Q: What is the target?

A: A bacterial SRPBCC family protein. All structures and binding effects discussed here are computed, not measured.

Q: Its sequence is: MKDLNIHEREFEADYEQVAKLIDSLSSEHDLLWPSQCWPRMKFDRQLGVGAKGGHGPIGYFVESYKPGQSIRFCFTSPKGFNGFHKFDVVNSTHHSVLLRHTIEIKLKGSALLTWPLVIRPLHDALIEDALSTAQASLGIAPQMRSWSPWVKVIRWMMSGGKAQIQIVTNNANAADAKKRAAD

The starting 70-residue minibinder is: EKFDEKFFKDFADYGPDMLKFLMKLAEEDDDDGTYEEYLEKFKDFTEEYKKRTGNDNADIFYEYFYNLLR

The two are predicted to dock like this:
Amino acid sequence: MKDLNIHEREFEADYEQVAKLIDSLSSEHDLLWPSQCWPRMKFDRQLGVGAKGGHGPIGYFVESYKPGQSIRFCFTSPKGFNGFHKFDVVNSTHHSVLLRHTIEIKLKGSALLTWPLVIRPLHDALIEDALSTAQASLGIAPQMRSWSPWVKVIRWMMSGGKAQIQIVTNNANAADAKKRAAD
Amino acid sequence: EKFDEKFFKDFADYGPDMLKFLMKLAEEDDDDGTYEEYLEKFKDFTEEYKKRTGNDNADIFYEYFYNLLR
Repeated sequence: MKDLNIHEREFEADYEQVAKLIDSLSSEHDLLWPSQCWPRMKFDRQLGVGAKGGHGPIGYFVESYKPGQSIRFCFTSPKGFNGFHKFDVVNSTHHSVLLRHTIEIKLKGSALLTWPLVIRPLHDALIEDALSTAQASLGIAPQMRSWSPWVKVIRWMMSGGKAQIQIVTNNANAADAKKRAAD
Repeated sequence: EKFDEKFFKDFADYGPDMLKFLMKLAEEDDDDGTYEEYLEKFKDFTEEYKKRTGNDNADIFYEYFYNLLR
């Protein structure tokens, strides 16, 4: 079974501002990955081709990397996850830049259930939080997308029974804090 | 798919058992099954949950998750 999963966000920003988001991944000053509520993206070395890592139970390595333009990760775990995920900066016309996240995956075994029932719902929530985090990092009012009730339950179970609050950004303070961090 | 707050409480009962089922399935899996065979296992899990707990919402949970699988 194949699945194609795409999330996009348009930024009223310069290309170079959006380009920095990709290059910041896994660093101490990650501007894109929503580490406040989600497991960090981490690698065994500096971001670059051949770096191995992932986030939480999802493992991958950097298959290709064009600084400021695109980065592609090839899945190494869990079992039955055959494919990649990637970020691309897609040049929209004159006043906006599109950031795209793509998963193309071929599923085998128990992943035929675990992907659509658990991992994909969590991934959808994570990536939308990432795109909102990226907006806040660039001083843009983030477009928030609420977690589904099922995602709230999964995260509630993973926290040992505590209701989880979606804390991606504080719109009142996000621009100043993120701008200082990026500088 | 969209749930109201009414079903959040009921999901909090069903969800842990479904995750336990999926974790056990992943640990014992040899990757040889078809989609239809895995779907049947999920259907069987839901029927056993319903029999064991008497939870009247089990059919609604099955429909929600079946729609994610389509």

Where is the site?

A: Mainly on target helices bearing hydrophobic Leu113, Leu117, Trp150, Val153 and Met157, alongside polar Ser110 and the loop residue Lys79.

Q: Binder Ala12, in helix 1, grazes target Val153 and Trp156. In helix 2, Tyr35 touches target Met1, and Tyr38 target Gly109, Ser110, Leu112 and Leu113. What's the verdict on p.Ala12Val/p.Tyr35Phe/p.Tyr38Phe?

A: Unfavourable, with weaker predicted binding; the start remains the incumbent, the best design so far. Val12 grazes target Val153, Phe35 moves to target Leu113, and Phe38 keeps the same partners. Losing hydroxyls may matter, but this trial isolates no edit.

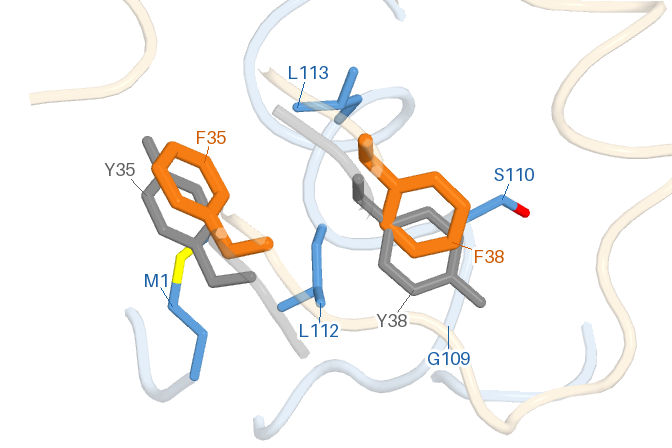
Edits p.Tyr38Phe/p.Tyr35Phe, old side chains gray and new orange, with target Met1, Ser110 and Leu113 in blue. Here and below, any dashes link polar atoms that lie close in one sampled model; the text goes by what most predictions agree on, which may be fewer bonds.

Q: Leu19, in binder helix 1, contacts target Val118 and Met157. In helix 3, Tyr64 meets target Trp150, and Leu69 target Leu113, Pro116 and Leu117. Does the binder attach better after p.Leu19Thr/p.Tyr64Ile/p.Leu69Ile?

A: No, it is predicted to attach far less well, with no reliable placement. These beta-branched replacements may suit the helices poorly.

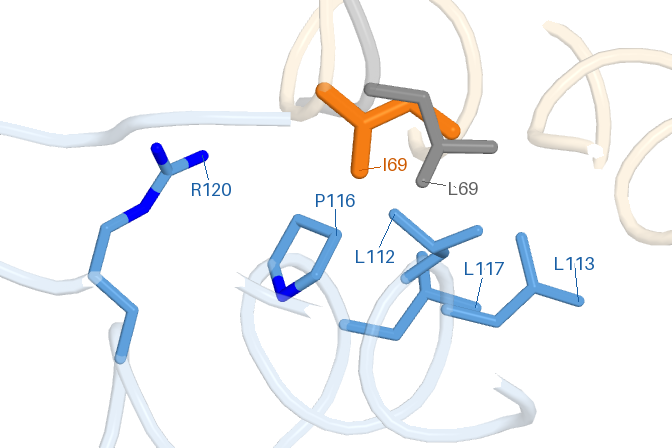
Edit p.Leu69Ile with target Leu113, Pro116 and Leu117.

Q: In binder helix 1, Pro16 touches target Met157, and Leu25 target Ser110 and Leu113; Tyr35 meets target Met1. Which way does p.Pro16Lys/p.Leu25Val/p.Tyr35Phe shift affinity?

A: Sharply upward in the prediction, making this the incumbent. Lys16 and Phe35 keep those partners, Val25 only grazes target Ser110, and binder Tyr38 gains a hydrogen bond to that serine's backbone. Replacing proline may steady helix 1, though the credit cannot be assigned.

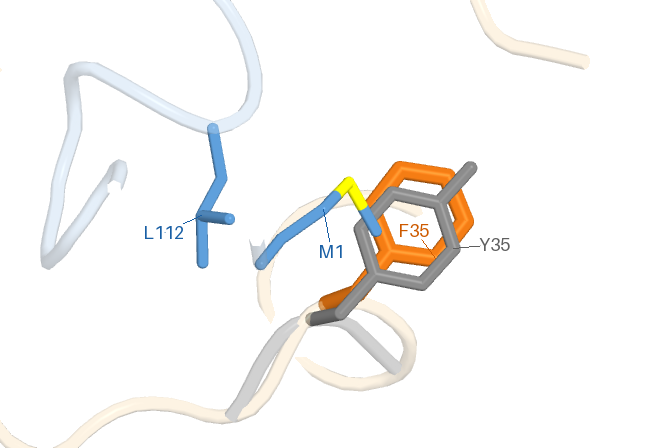
Edit p.Tyr35Phe with target Met1 and Leu112.

Q: Binder Leu19 now contacts target Val118 and Trp150, loop Asp31 forms a salt bridge with target Lys79, and Leu69 retains its partners. Is p.Leu19Arg/p.Asp31Asn/p.Leu69Ala expected to enhance or reduce affinity?

A: It is expected to reduce it. Arg19 only brushes target Met157, Asn31 loses the bridge, and Ala69 keeps just target Pro116. Lost packing and charge pairing may both contribute.

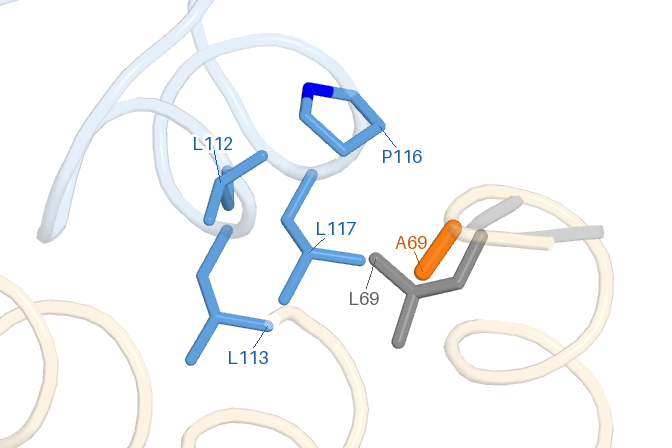
Edit p.Leu69Ala with target Leu113, Pro116 and Leu117.

Q: Binder Phe8 (helix 1) and Ala58 (helix 3) lack steady contacts, loop Gly33 grazes target Leu112, and Leu19 meets target Val118 and Trp150. Characterise p.Phe8Ala/p.Leu19Met/p.Gly33Leu/p.Ala58Val.

A: Favourable: modelled binding improves, and these edits join the incumbent. Met19 adds target Met157, while contacts at the other edited positions are unchanged. Flexible methionine may fit this hydrophobic patch better, but it isn't tested alone.

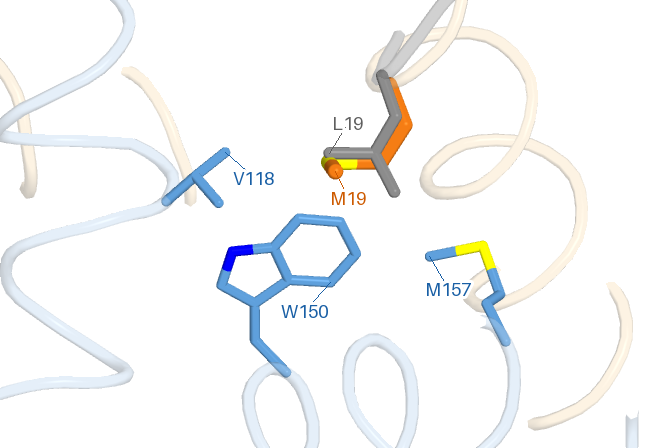
Edit p.Leu19Met with target Val118, Trp150 and Met157.

Q: In binder helix 1, Phe11 covers target Pro149, Trp150 and Val153, and Ala26 grazes target Ser110. Tyr38 and helix 3's Leu68 hydrogen-bond to target Ser110 and Arg120, respectively. What's the verdict on p.Phe11Ile/p.Ala26His/p.Tyr38Asn/p.Leu68Asp?

A: Unfavourable, with far weaker predicted binding and no dependable pose. Removing large aromatic rings and putting charge near target Leu117 are plausible causes.

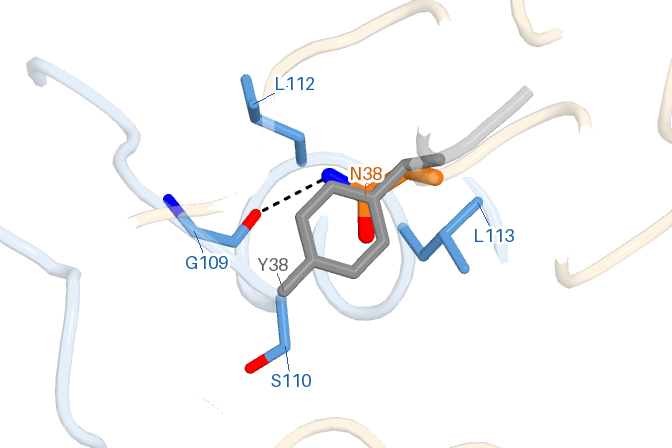
Edit p.Tyr38Asn with target Gly109, Ser110, Leu112 and Leu113.

Q: Binder loop Asp29 pairs with target Lys79 and hydrogen-bonds to target Ser110. Lys16 touches target Met157, and helix 2's Phe42 target Leu117. Does p.Lys16Met/p.Asp29Tyr/p.Phe42Leu improve attachment?

A: No, predicted attachment is far poorer, and the binder shifts. Met16 retains its partner, but Tyr29 and Leu42 make no steady contact. Losing aspartate's polar network probably contributes.

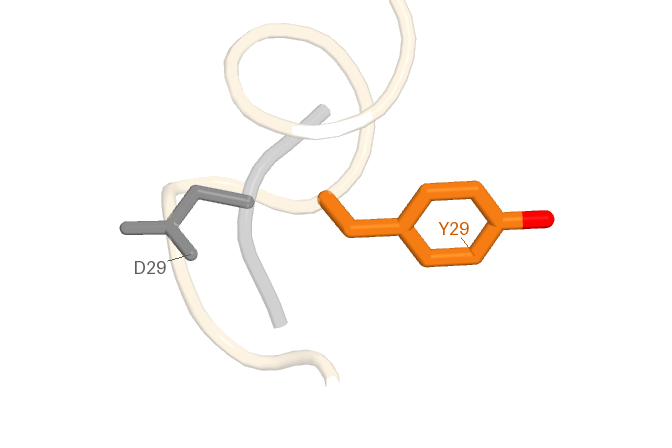
Edit p.Asp29Tyr, with the old binder overlaid on the new pose and no target residue close enough to draw.

Q: The rings of binder Phe11, Tyr38 and Phe42 rest on target Trp150, Leu113 and Leu117, respectively. Predict how p.Phe11Asp/p.Tyr38His/p.Phe42Glu shifts affinity.

A: Downward; predicted affinity drops greatly, leaving no reliable pose. Carboxylates are probably costly to bury against these hydrophobic residues.

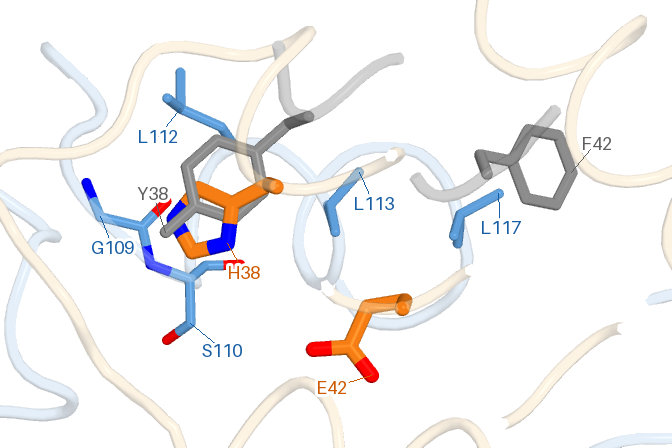
Edits p.Tyr38His/p.Phe42Glu with target Ser110, Leu113 and Leu117.

Q: Binder Lys16 meets target Met157, Ala26 grazes target Ser110, and Leu69 lies against target Leu113, Pro116 and Leu117. Is p.Lys16Phe/p.Ala26Asn/p.Leu69Tyr expected to enhance or reduce affinity?

A: It is expected to reduce it greatly. Phe16 disengages and Asn26 still grazes. Tyr69 keeps the packing and hydrogen-bonds to target Leu112's backbone, while binder Asp29 loses a hydrogen bond to target Ser110. These mixed changes don't readily explain so large a drop.

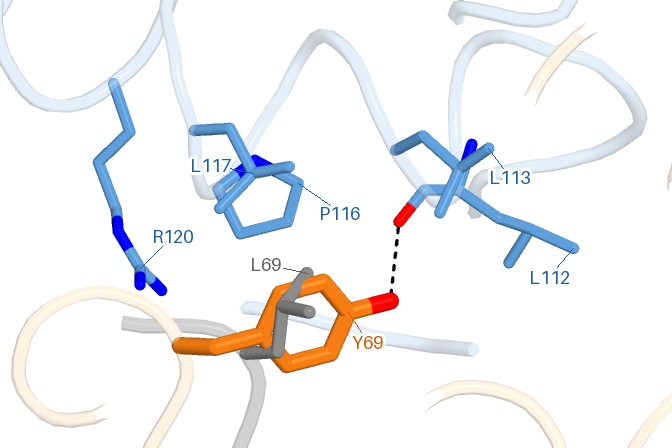
Edit p.Leu69Tyr with target Leu112, Leu113, Pro116 and Leu117.

Q: Binder Phe21, in helix 1, touches target Leu113, and Phe35 target Met1. Loop Asp29 holds target Lys79 and Ser110, while Asp30 grazes target Gly109. Characterise p.Phe21Lys/p.Asp29Asn/p.Asp30Thr/p.Phe35Ile.

A: Unfavourable: computed binding suffers greatly. The pose shifts, Lys21, Asn29 and Thr30 lack steady contacts, and Ile35 merely brushes target Leu112. Both hydrophobic and polar anchoring seem weakened.

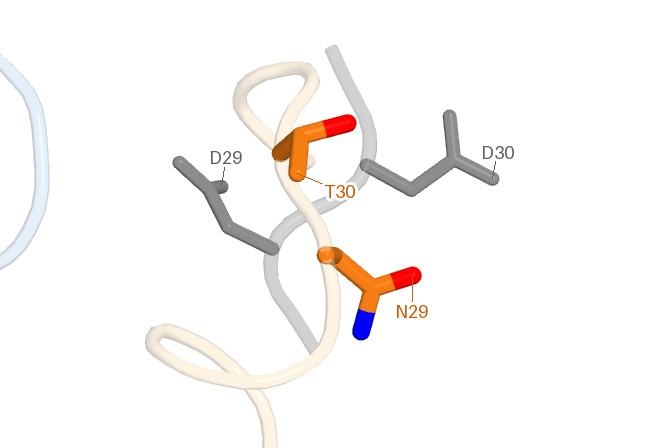
Edits p.Asp29Asn/p.Asp30Thr, with the old binder overlaid on the new pose and no target residue close enough to draw.

Q: Binder Phe21, Leu22 and Leu69 all contact target Leu113, and both leucines reach target Leu117. What's the verdict on p.Phe21Lys/p.Leu22Ile/p.Leu69His?

A: Unfavourable, with far weaker predicted binding and an uncertain placement. Lysine and histidine probably cover the target's leucines poorly.

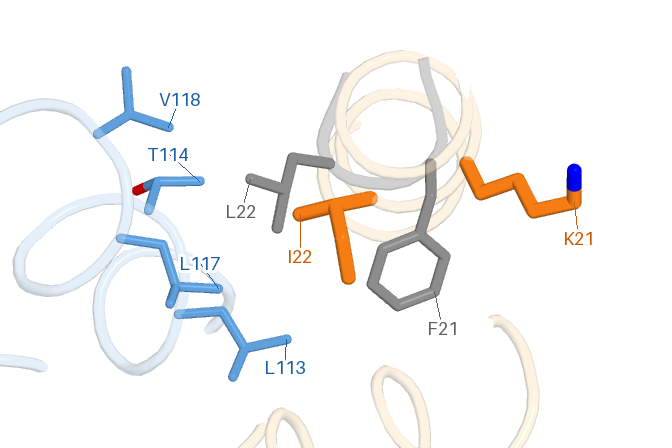
Edits p.Leu22Ile/p.Phe21Lys, overlaid on the earlier pose, with target Leu113, Thr114, Leu117 and Val118.

Q: Binder Ala12 touches target Val153, Phe21 target Leu113, and Phe35 target Met1; Asp30 grazes target Gly109. Does the binder attach better after p.Ala12Met/p.Phe21Leu/p.Asp30Glu/p.Phe35Tyr?

A: No, modelled attachment is far poorer. Methionine might crowd the space alanine fits, but no trustworthy pose supports an explanation.

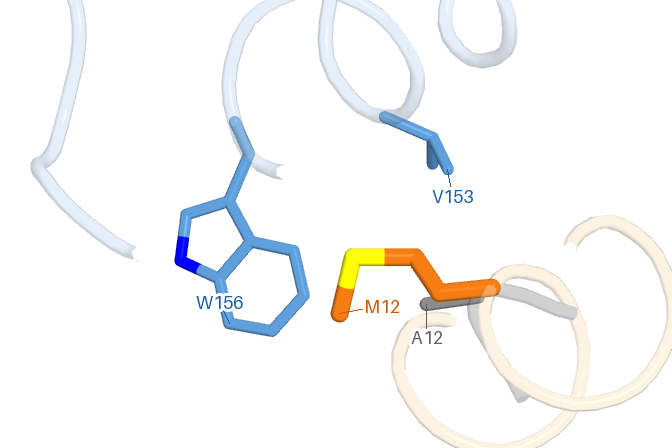
Edit p.Ala12Met with target Val153 and Trp156.

Q: With binder Phe21 on target Leu113, Asp30 near target Gly109 and Tyr64 on target Trp150, which way does p.Phe21Ile/p.Asp30Glu/p.Tyr64Arg shift affinity?

A: Steeply downward in the prediction, with no settled pose. Losing aromatic packing at both patches may be responsible.

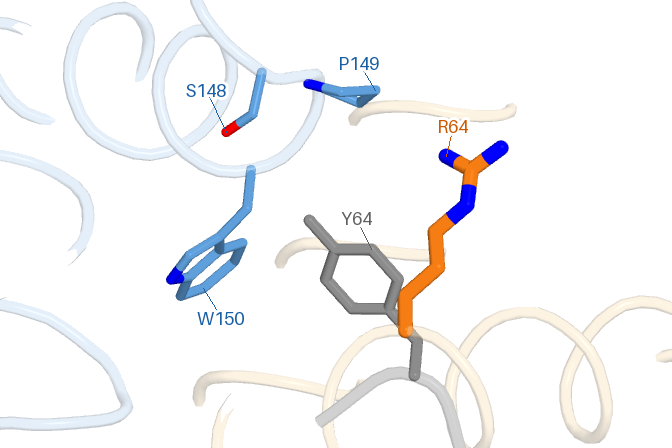
Edit p.Tyr64Arg with target Ser148, Pro149 and Trp150.

Q: In binder helix 1, Lys16 meets target Met157, and Met18 target Trp150; Leu22 shares target Leu113 and Leu117 with Leu69. Should p.Lys16His/p.Met18Leu/p.Leu22Ile/p.Leu69Lys enhance or reduce affinity?

A: It is expected to reduce it greatly. His16 barely reaches its partner, Ile22 trades target Leu113 for Thr114, and Lys69 disengages. Leu18 keeps target Trp150, but binder Met19 and Tyr64 lose it, suggesting widely disturbed packing.

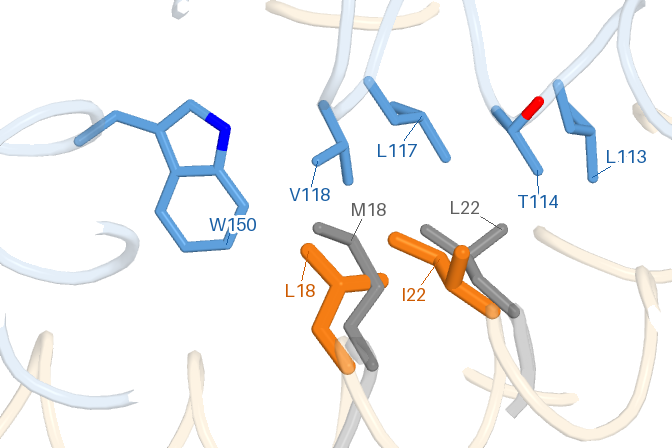
Edits p.Leu22Ile/p.Met18Leu with target Leu113, Thr114, Leu117 and Trp150.

Q: Binder Ala26, Asp30 and helix 2's Leu39 graze target Ser110, Gly109 and Leu113, respectively; helix 3's Glu63 has no steady partner. Characterise p.Ala26Met/p.Asp30Asn/p.Leu39Val/p.Glu63Asn.

A: Neutral: predicted binding is about the same, so the incumbent stays. Met26 gains target Thr114, and the other edited positions' contacts are unchanged. These peripheral positions seem fairly tolerant.

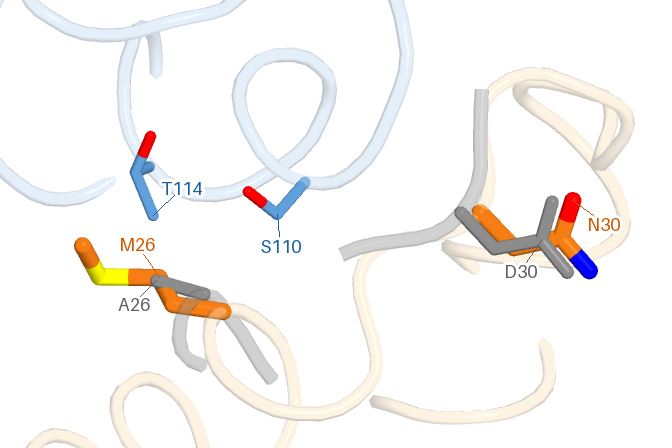
Edits p.Ala26Met/p.Asp30Asn with target Ser110 and Thr114.

Q: Binder Phe11 covers target Pro149, Trp150 and Val153, Leu39 grazes target Leu113, and Leu68 contacts target Leu117 and Arg120. What's the verdict on p.Phe11Val/p.Leu39Phe/p.Leu68Ile?

A: Unfavourable, with far weaker predicted binding. Val11 retains only target Val153, Phe39 still grazes, and Ile68 swaps target Leu117 for Pro116 while keeping its backbone hydrogen bond. Binder Ala12 and Lys16 lose their packing too, so helix 1 may sit less snugly.

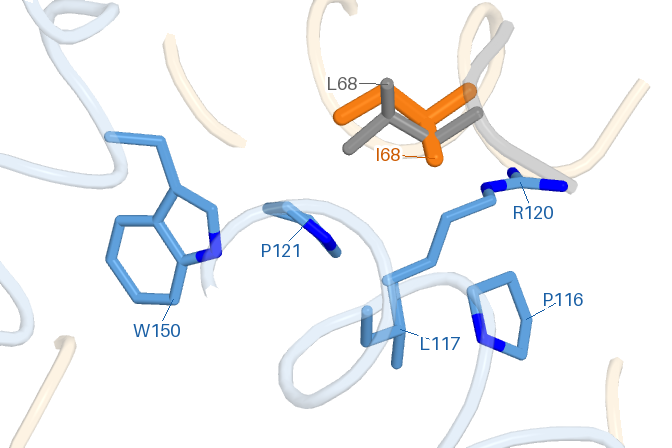
Edit p.Leu68Ile with target Pro116, Leu117 and Arg120.

Q: Which design is best overall?

A: The incumbent carrying p.Pro16Lys/p.Leu25Val/p.Tyr35Phe and p.Phe8Ala/p.Leu19Met/p.Gly33Leu/p.Ala58Val. It has a confidently modelled interface and is predicted to bind far better than the start.

Its sequence is: EKFDEKFAKDFADYGKDMMKFLMKVAEEDDDDLTFEEYLEKFKDFTEEYKKRTGNDNVDIFYEYFYNLLR

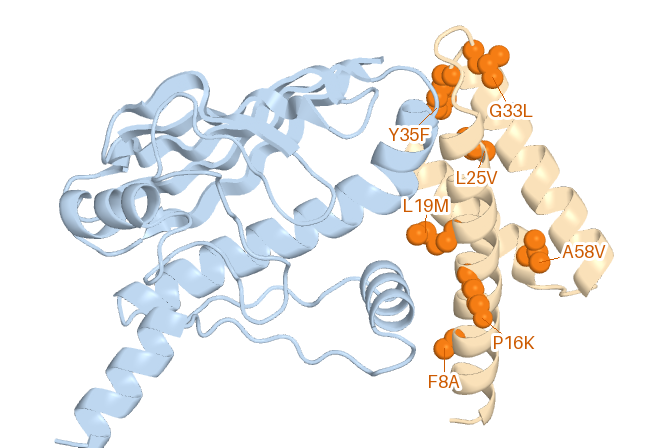
The final complex, target pale blue and binder pale orange, with side chains that differ from the start as orange spheres.

Q: What does this target want from a binder?

A: The predictions favour broad hydrophobic coverage. Binder Phe21, Leu22, Tyr38, Phe42, Phe65, Leu68 and Leu69 supply rings and leucines around target Leu113 and Leu117. Binder Phe11, Met18, Met19 and Tyr64 surround target Trp150, with small Ala12 against target Val153 and Lys16 against target Met157. At the polar edge, they favour an acidic binder Asp29 for target Lys79 and Ser110, plus Tyr38's hydrogen bond.

Because the edits come in groups, rules for single positions remain inferences. Still, the predictions favour keeping that aspartate, avoiding new charges in the central hydrophobic patches, and not swapping their rings and leucines for small or beta-branched side chains.